Mutational analysis of a minibinder against the Escherichia coli type 4 pilus major pilin

The starting design was a 63-residue, three-helix minibinder modelled against the major pilin of the E. coli type 4 pilus, with its third helix lying across a largely hydrophobic face of the target. All structures and outcomes described here were computationally predicted, and none was verified experimentally.

Target sequence: TSSDYIKTLTQSGSLPADMIAGGNKAKNAWGGDVTIKATADKYGYTITSNNVPKENCVELINSLRSSSMFTKIMNTAPASVDPVTVCSNDKNNITLETNS

Starting design: MDKYLKEIKKALKKLGKKKGFSEKKVEKAYKEAEELYNLLPSDNDPKAYQFLMIFALAQLMKQ

Predicted starting complex, target first:
Amino acid sequence: TSSDYIKTLTQSGSLPADMIAGGNKAKNAWGGDVTIKATADKYGYTITSNNVPKENCVELINSLRSSSMFTKIMNTAPASVDPVTVCSNDKNNITLETNS
Amino acid sequence: MDKYLKEIKKALKKLGKKKGFSEKKVEKAYKEAEELYNLLPSDNDPKAYQFLMIFALAQLMKQ
Repeated sequence: TSSDYIKTLTQSGSLPADMIAGGNKAKNAWGGDVTIKATADKYGYTITSNNVPKENCVELINSLRSSSMFTKIMNTAPASVDPVTVCSNDKNNITLETNS
Repeated sequence: MDKYLKEIKKALKKLGKKKGFSEKKVEKAYKEAEELYNLLPSDNDPKAYQFLMIFALAQLMKQ
């Protein structure tokens, strides 16, 4: 229950209306599923955001890897992530983790 | 541009009231979102804003 942040955000009315997909679900601007799940140790969380076009994916990953805010980007260390490689599809599923 | 940060602060305050987060915790999450905002691409379209909103809310929920 507490590990599913989208459920809590939806039920508290904190999620913007254009991101609500119904049924305690969220979507991004491209209609892709968005999830936020607490890590098992509860010290962090994982964001997923799906169906992100290649250009948007590359720009976002490139910006995020410059940040100290994430411990993993696309399931790898931020210093090692190559935006073009991990955003190689027309639509991409982005995974981000923070644990501090 | 700054309208996105205003909407994020509003959403964080709403979540804080609903779930009982202190104003200090709300402000911390807001500052973290502001830092990420300054790293995002210069063509701040609504799509980058949606990601930033999700990040901000997650940072508050983490606390």

Target residues are marked "pilin" throughout, and all others belong to the binder. In helix 3, F51 contacted pilin L60, L64 and L96, I54 sat among pilin M19, V34, I36 and I47, and F55 met pilin M69 and F70. Further along, L57, A58 and M61 covered pilin Y5, T8, L9, I36 and Y45, while Q50 and Q59 made hydrogen bonds to pilin D18 and Y45, respectively. Helix 1 flanked the pilin T8 to S14 stretch, and helix 2 the pilin S63 to M69 stretch. Each round was built on, and compared with, the current lead, meaning the best design up to that point.

In round 1, L39S+F51W+I54K+Q59L was predicted to destabilize the complex severely. The variant could not be placed reliably on the target. I54K would put a charge among nonpolar side chains, F51W would demand more room, and Q59L would remove the hydrogen bond to pilin Y45. Any of these could have contributed, as could L39S.

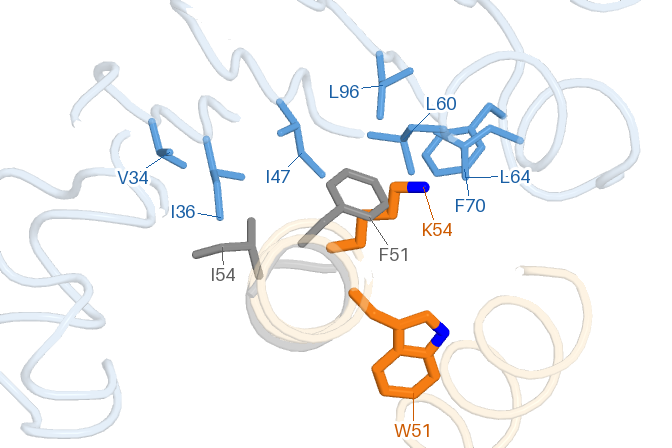
I54K and F51W overlaid on the starting pose near pilin V34, I36, I47, L60 and L64, with old side chains gray, new ones orange and target residues blue. The close-ups each come from a single predicted structure, whose polar contacts are dashed; the discussion ignores those that don't recur across predictions.

Round 2 tested L36D alone, which was expected to reduce affinity sharply. L36, in helix 2, had rested against pilin L64 and M69, and no dependable binding mode remained with aspartate. A short, charged side chain probably paid a heavy price for shedding water beside these hydrophobic residues.

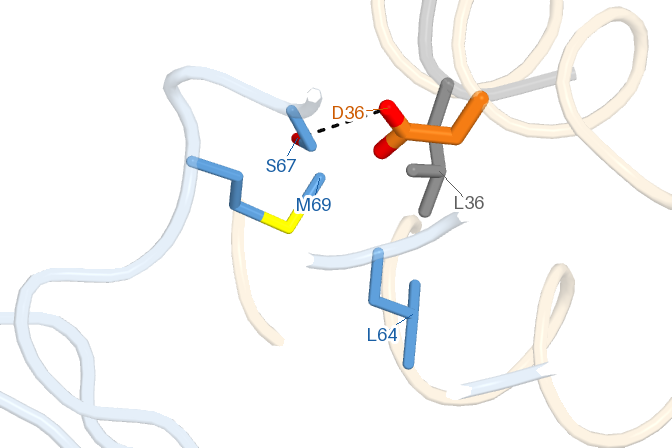
L36D beside pilin L64, S67 and M69.

D43H+Q50K+F51L+I54L, in round 3, left predicted affinity about the same and was not adopted. K50 replaced the hydrogen bond to pilin D18 with a salt bridge, but the smaller L51 kept only pilin L64, and L54 lost pilin I47. Loop position 43 had no persistent contact before or after. Gains and losses may have cancelled.

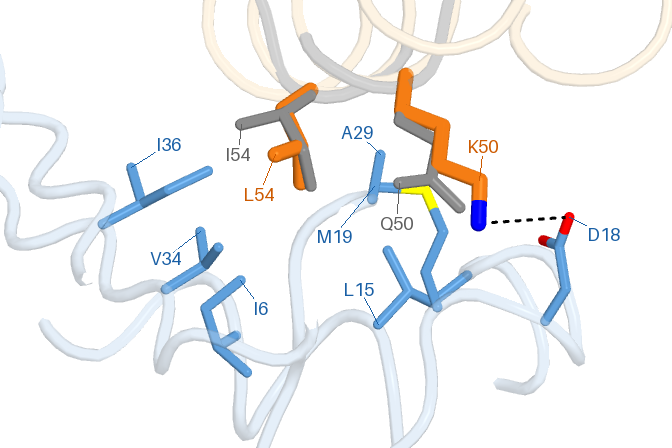
I54L and Q50K with pilin D18, M19, A29, V34 and I36.

The round 4 mutation, K47E, was predicted to stabilize the complex, and the variant became the current lead. Lysine had contacted pilin A29 and W30, whereas glutamate kept only the tryptophan. At the C terminus, Q63 gained a backbone hydrogen bond to pilin K42 and contacts with pilin K42 and Y43, although Q50 lost its bond to pilin D18. The local contacts did not explain the benefit.

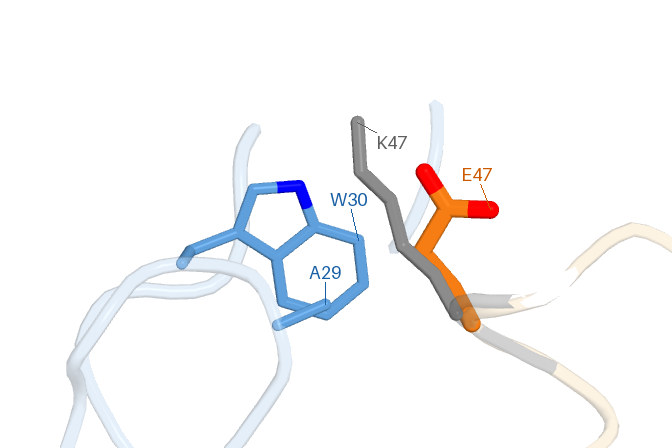
K47E next to pilin A29 and W30.

For P41Q+D43K+M61H+K62Q, in round 5, a large loss of affinity was expected. The model gave no trustworthy arrangement of the two chains. In the current lead, P41 touched pilin E59, M61 covered pilin Y5, T8 and L9, and K62 lay along pilin Y43 and Y45. More polar histidine may have suited the patch under M61 poorly, but its effect was not isolated.

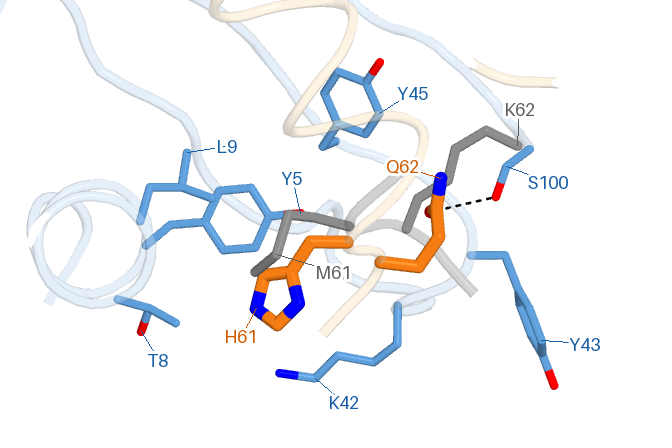
K62Q and M61H with pilin Y5, T8, L9, Y43, Y45 and S100.

Round 6 combined E35R+E47Q+Q50F+F51R and was predicted to be strongly destabilizing. The binder's position became uncertain. F51R would bring a charge into the pocket lined by pilin L60, L64, F70 and L96, and Q50F would forfeit a hydrogen bond to the pilin A29 backbone. Both were plausible causes, though neither was tested alone.

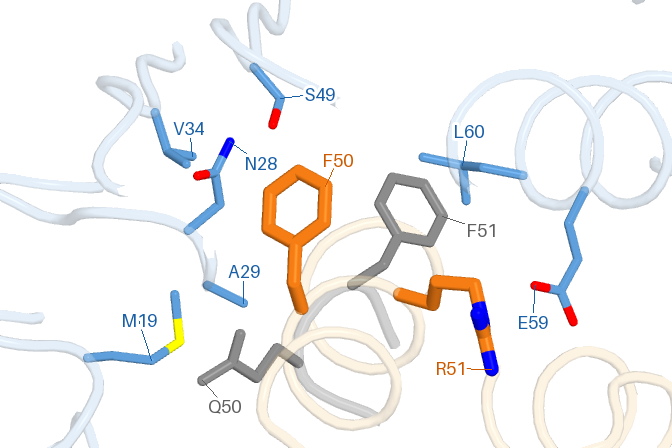
Q50F and F51R near pilin M19, A29, V34, E59 and L60.

With E35I+L40F+Q50V+A58S, in round 7, expected affinity fell steeply. No well-defined complex emerged. Valine could not reproduce the side-chain hydrogen bonding of Q50, and serine would add a hydroxyl where A58 fitted against pilin I36 and Y45. The shares of these mutations and the other two could not be separated.

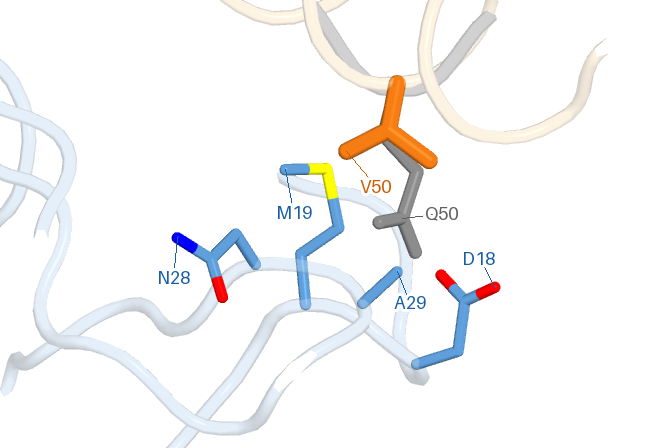
Q50V overlaid on the pose of the current lead, with pilin D18, M19, N28 and A29.

In round 8, L36F was expected to reduce affinity. Phenylalanine kept the contact with pilin L64 and added pilin M69, but at the C terminus K62 lost its hydrogen bond to pilin S100 and Q63 lost hold of pilin K42. The larger ring may have shifted the binder's seating. Together with L36D, this suggested that the site preferred a hydrophobic side chain of moderate size.

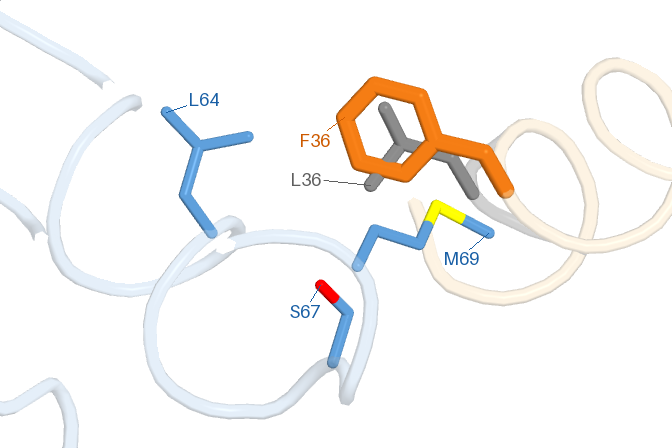
L36F beside pilin L64, S67 and M69.

Round 9 introduced I54L by itself, which was predicted to enhance affinity and was carried forward. Leucine retained pilin M19, V34 and I36 while giving up pilin I47. A58 gained contact with pilin Y5, and the K62 backbone formed a hydrogen bond to that tyrosine as the bond to the pilin S100 backbone was lost. In this background, the different branching may have let the end of helix 3 settle more favorably.

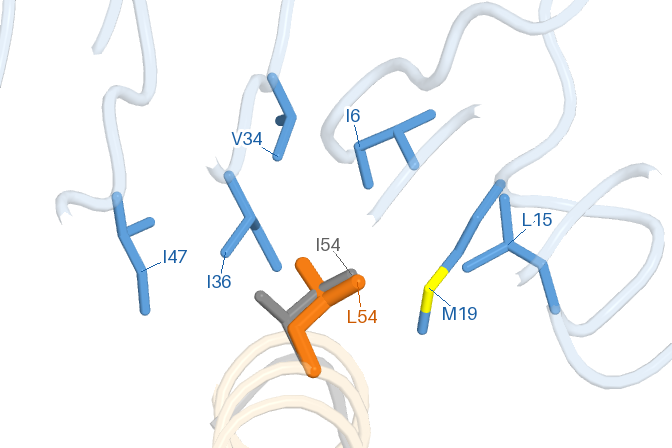
I54L among pilin L15, M19, V34, I36 and I47.

E35D+L36T+D45K+E47L followed in round 10 and was predicted to destabilize the complex greatly. Its binding geometry was unresolved. D45K would have relieved a close approach between like charges at pilin E59, but any benefit was outweighed. L36T shortened the side chain facing pilin L64 and made it more polar, and E47L discarded the round 4 glutamate, so there were several possible explanations.

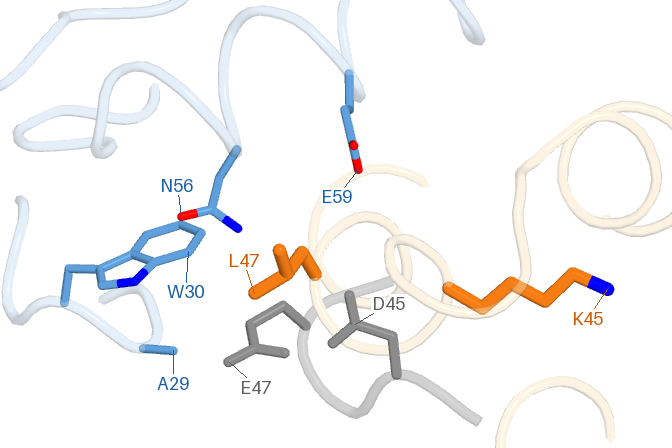
E47L and D45K with pilin A29, W30, N56 and E59.

In round 11, L15A+L40Q+Q50D+Q59H brought a large drop in expected affinity. The model could not settle on an interface. L15A would trim the side chain facing pilin L9 and S14, Q50D would place a negative charge near pilin D18, and Q59H would alter the partner of pilin Y45. No single mutation could be held responsible.

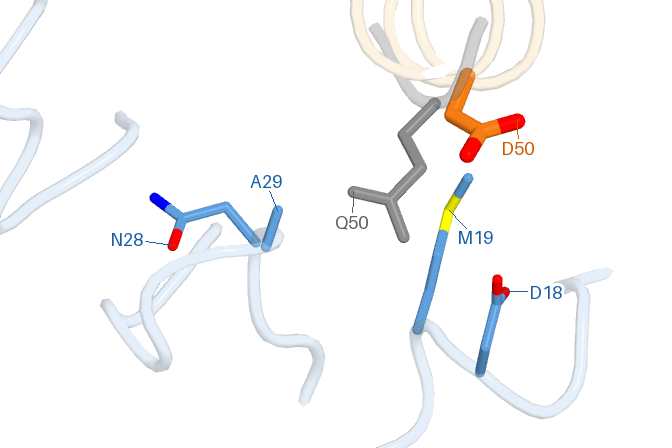
Q50D overlaid on the pose of the current lead, with pilin D18, M19, N28 and A29.

The set for round 12 was E35S+L40A+E47D+K62L, and major destabilization was predicted. No credible docking was obtained. The first three mutations shortened side chains, including those touching pilin M69 and W30, while K62L removed the amine from a residue that lay on pilin Y45 and bonded to pilin S100. Small losses around the rim may have accumulated.

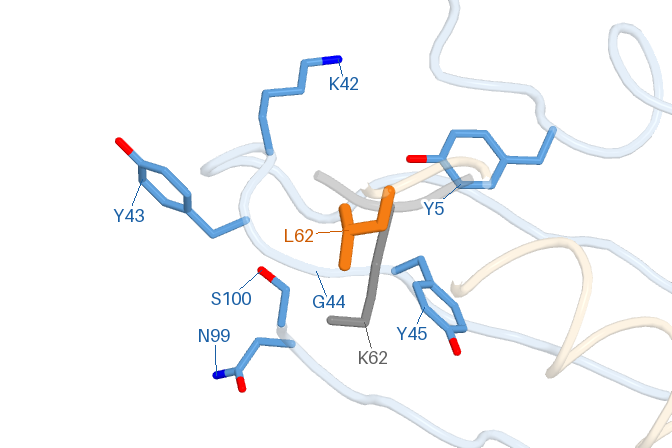
K62L near pilin Y5, K42, Y43, Y45 and S100.

Round 13 made E32K+D43H+L54I+Q59E, which was expected to enhance affinity and gave the next current lead. E59 preserved the contact and hydrogen bond with pilin Y45, and its charged carboxylate may have been a stronger acceptor than the amide. The restored I54 touched pilin M19 and I36, F51 gained pilin I47, and L39 gained pilin M69. K32 only grazed pilin M69, and H43 had no lasting partner. Credit could not be assigned, but leucine at position 54 was evidently not essential.

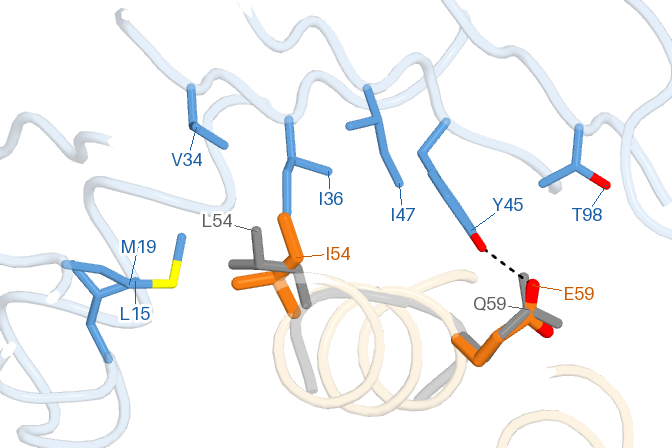
L54I and Q59E with pilin M19, V34, I36, Y45 and I47.

L15V, in round 14, was predicted to destabilize the complex. Valine kept the contact with pilin L9 and added pilin S14, while elsewhere I54 gained pilin V34 and I47, F51 lost pilin I47, and L39 lost pilin S67. These exchanges offered no clear explanation. Valine's lower helix propensity may have counted against it in helix 1.

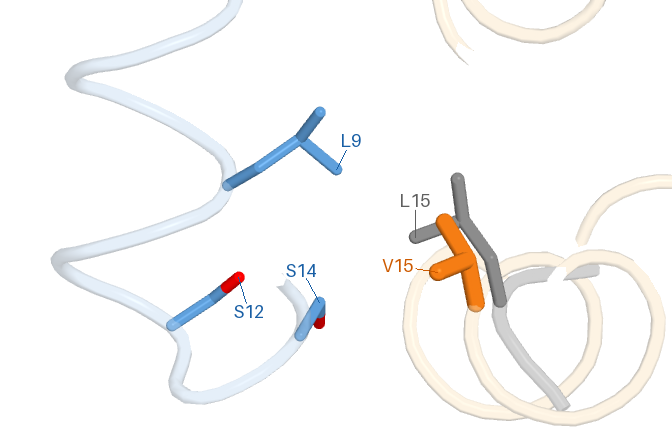
L15V beside pilin L9, S12 and S14.

In round 15, L57Q made no appreciable difference to predicted stability and was not kept. Glutamine still contacted pilin L9 and added hydrogen bonds to the side chain and backbone of pilin S14. However, K18 and Q50 lost their bonds to pilin S12 and D18, respectively. This position apparently tolerated a polar group because a partner lay within reach.

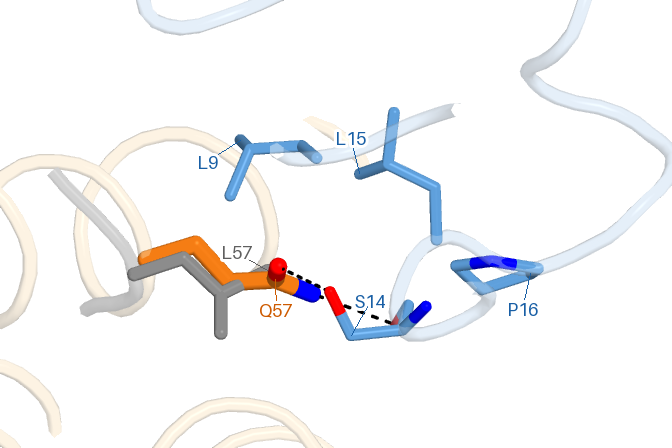
L57Q with pilin L9, S14, L15 and P16.

Round 16 examined Q50R, which was expected to reduce affinity. Glutamine had hydrogen-bonded to pilin D18 and the pilin A29 backbone. Arginine stayed on pilin M19 but bonded to the backbones of pilin D18 and K27, without the salt bridge that lysine had made in round 3. K62 also lost its bond to pilin Y5. The bulkier arginine may have fitted less well, despite the acidic residue nearby.

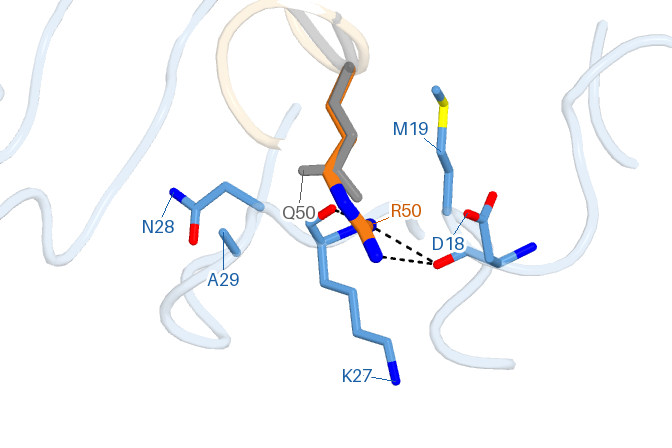
Q50R with pilin D18, M19, K27, N28 and A29.

For round 17, K14R+K18E+E35Q+M61L was predicted to stabilize the complex, and all four mutations were retained. L61 reached pilin L9 as well as Y5 and T8, which suited a branched hydrophobic side chain. R14 formed hydrogen bonds to pilin S14 and the pilin S12 backbone, where lysine had only brushed pilin G13. E18 stayed against pilin S12 without its former hydrogen bond, and Q35 remained on pilin M69. Better hydrophobic coverage by L61 was a plausible but unproven source of the gain.

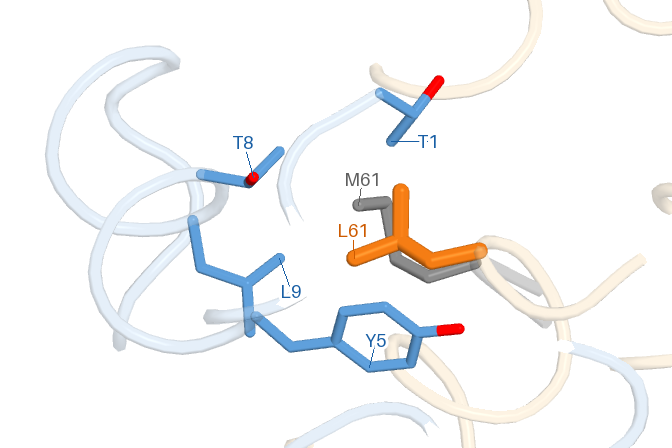
M61L against pilin T1, Y5, T8 and L9.

Round 18 applied L15G+L39A+L40Y+K62T, with a pronounced reduction in expected affinity. The resulting placement was unreliable. Glycine could have weakened helix 1, alanine would give up much of the L39 surface against pilin S67 and M69, and threonine would be too short to lie along pilin Y43 and Y45 as K62 did. These effects, and that of L40Y, were confounded.

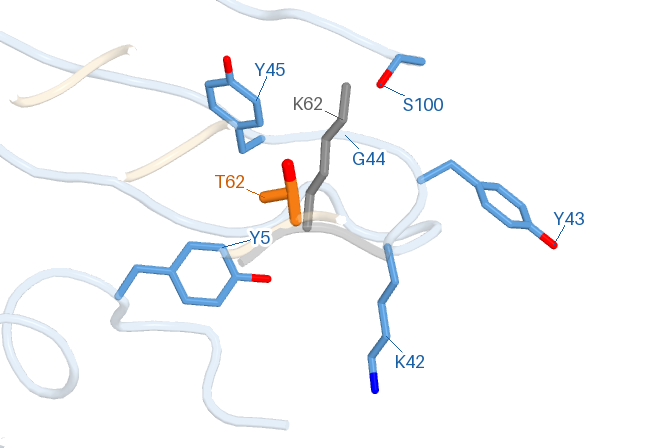
K62T near pilin Y5, K42, Y43, Y45 and S100.

R14K, in round 19, left predicted affinity essentially unchanged, so arginine was kept. Lysine lost the hydrogen bonds to pilin S12 and S14 and made only glancing contact with pilin S12 and G13. These peripheral bonds therefore seemed to contribute little, and K14R was unlikely to account for the gain in round 17.

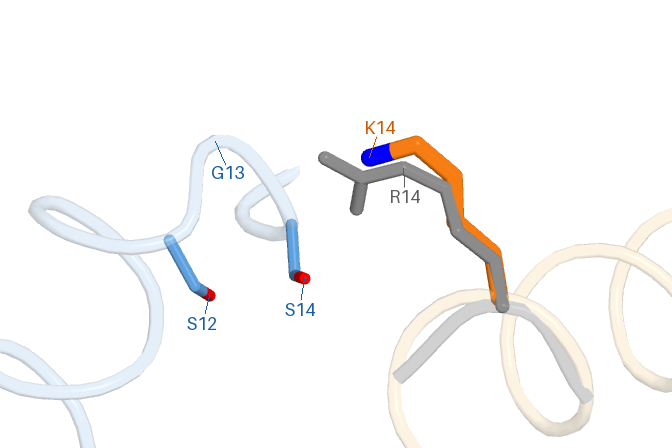
R14K beside pilin S12, G13 and S14.

The best design overall was that of round 17, which differed from the start by K14R+K18E+E32K+E35Q+D43H+K47E+Q59E+M61L. It was predicted to form a far more stable complex than the starting design, and its interface was modelled with confidence.

Final design: MDKYLKEIKKALKRLGKEKGFSEKKVEKAYKKAEQLYNLLPSHNDPEAYQFLMIFALAELLKQ

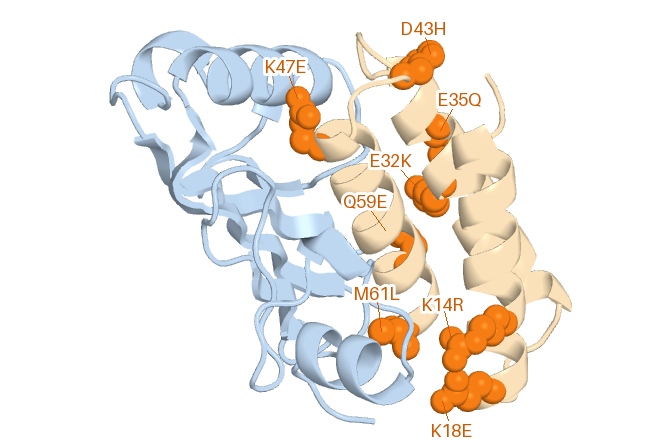
The final complex, with the target pale blue, the binder pale orange and side chains that differ from the start as orange spheres.

Taken together, the predictions favored a hydrophobic stripe along helix 3. F51 covered pilin I47, L60, F70 and L96, F55 met pilin Y45, M69 and F70, and isoleucine or leucine at position 54 sat against pilin M19 and I36. The stripe continued through the small A58 to L61 on pilin Y5, T8 and L9, although position 57 also accepted glutamine. Alongside it, L36 and L39 covered the region around pilin M69. Leucine was preferred to aspartate or phenylalanine at position 36, and to valine at position 15.

Around this core, the predictions favored glutamate over lysine at position 47 beside pilin W30, glutamine over arginine at position 50 beside pilin D18, and a hydrogen-bond acceptor at position 59 for pilin Y45. They were also consistent with keeping the long K62 side chain against pilin Y43 and Y45, while position 14 accepted either lysine or arginine. They argued against charge on the hydrophobic face, directly at position 36 and, from combined mutations only, at positions 51 and 54. Extra hydrogen bonds at the rim did not by themselves raise predicted affinity.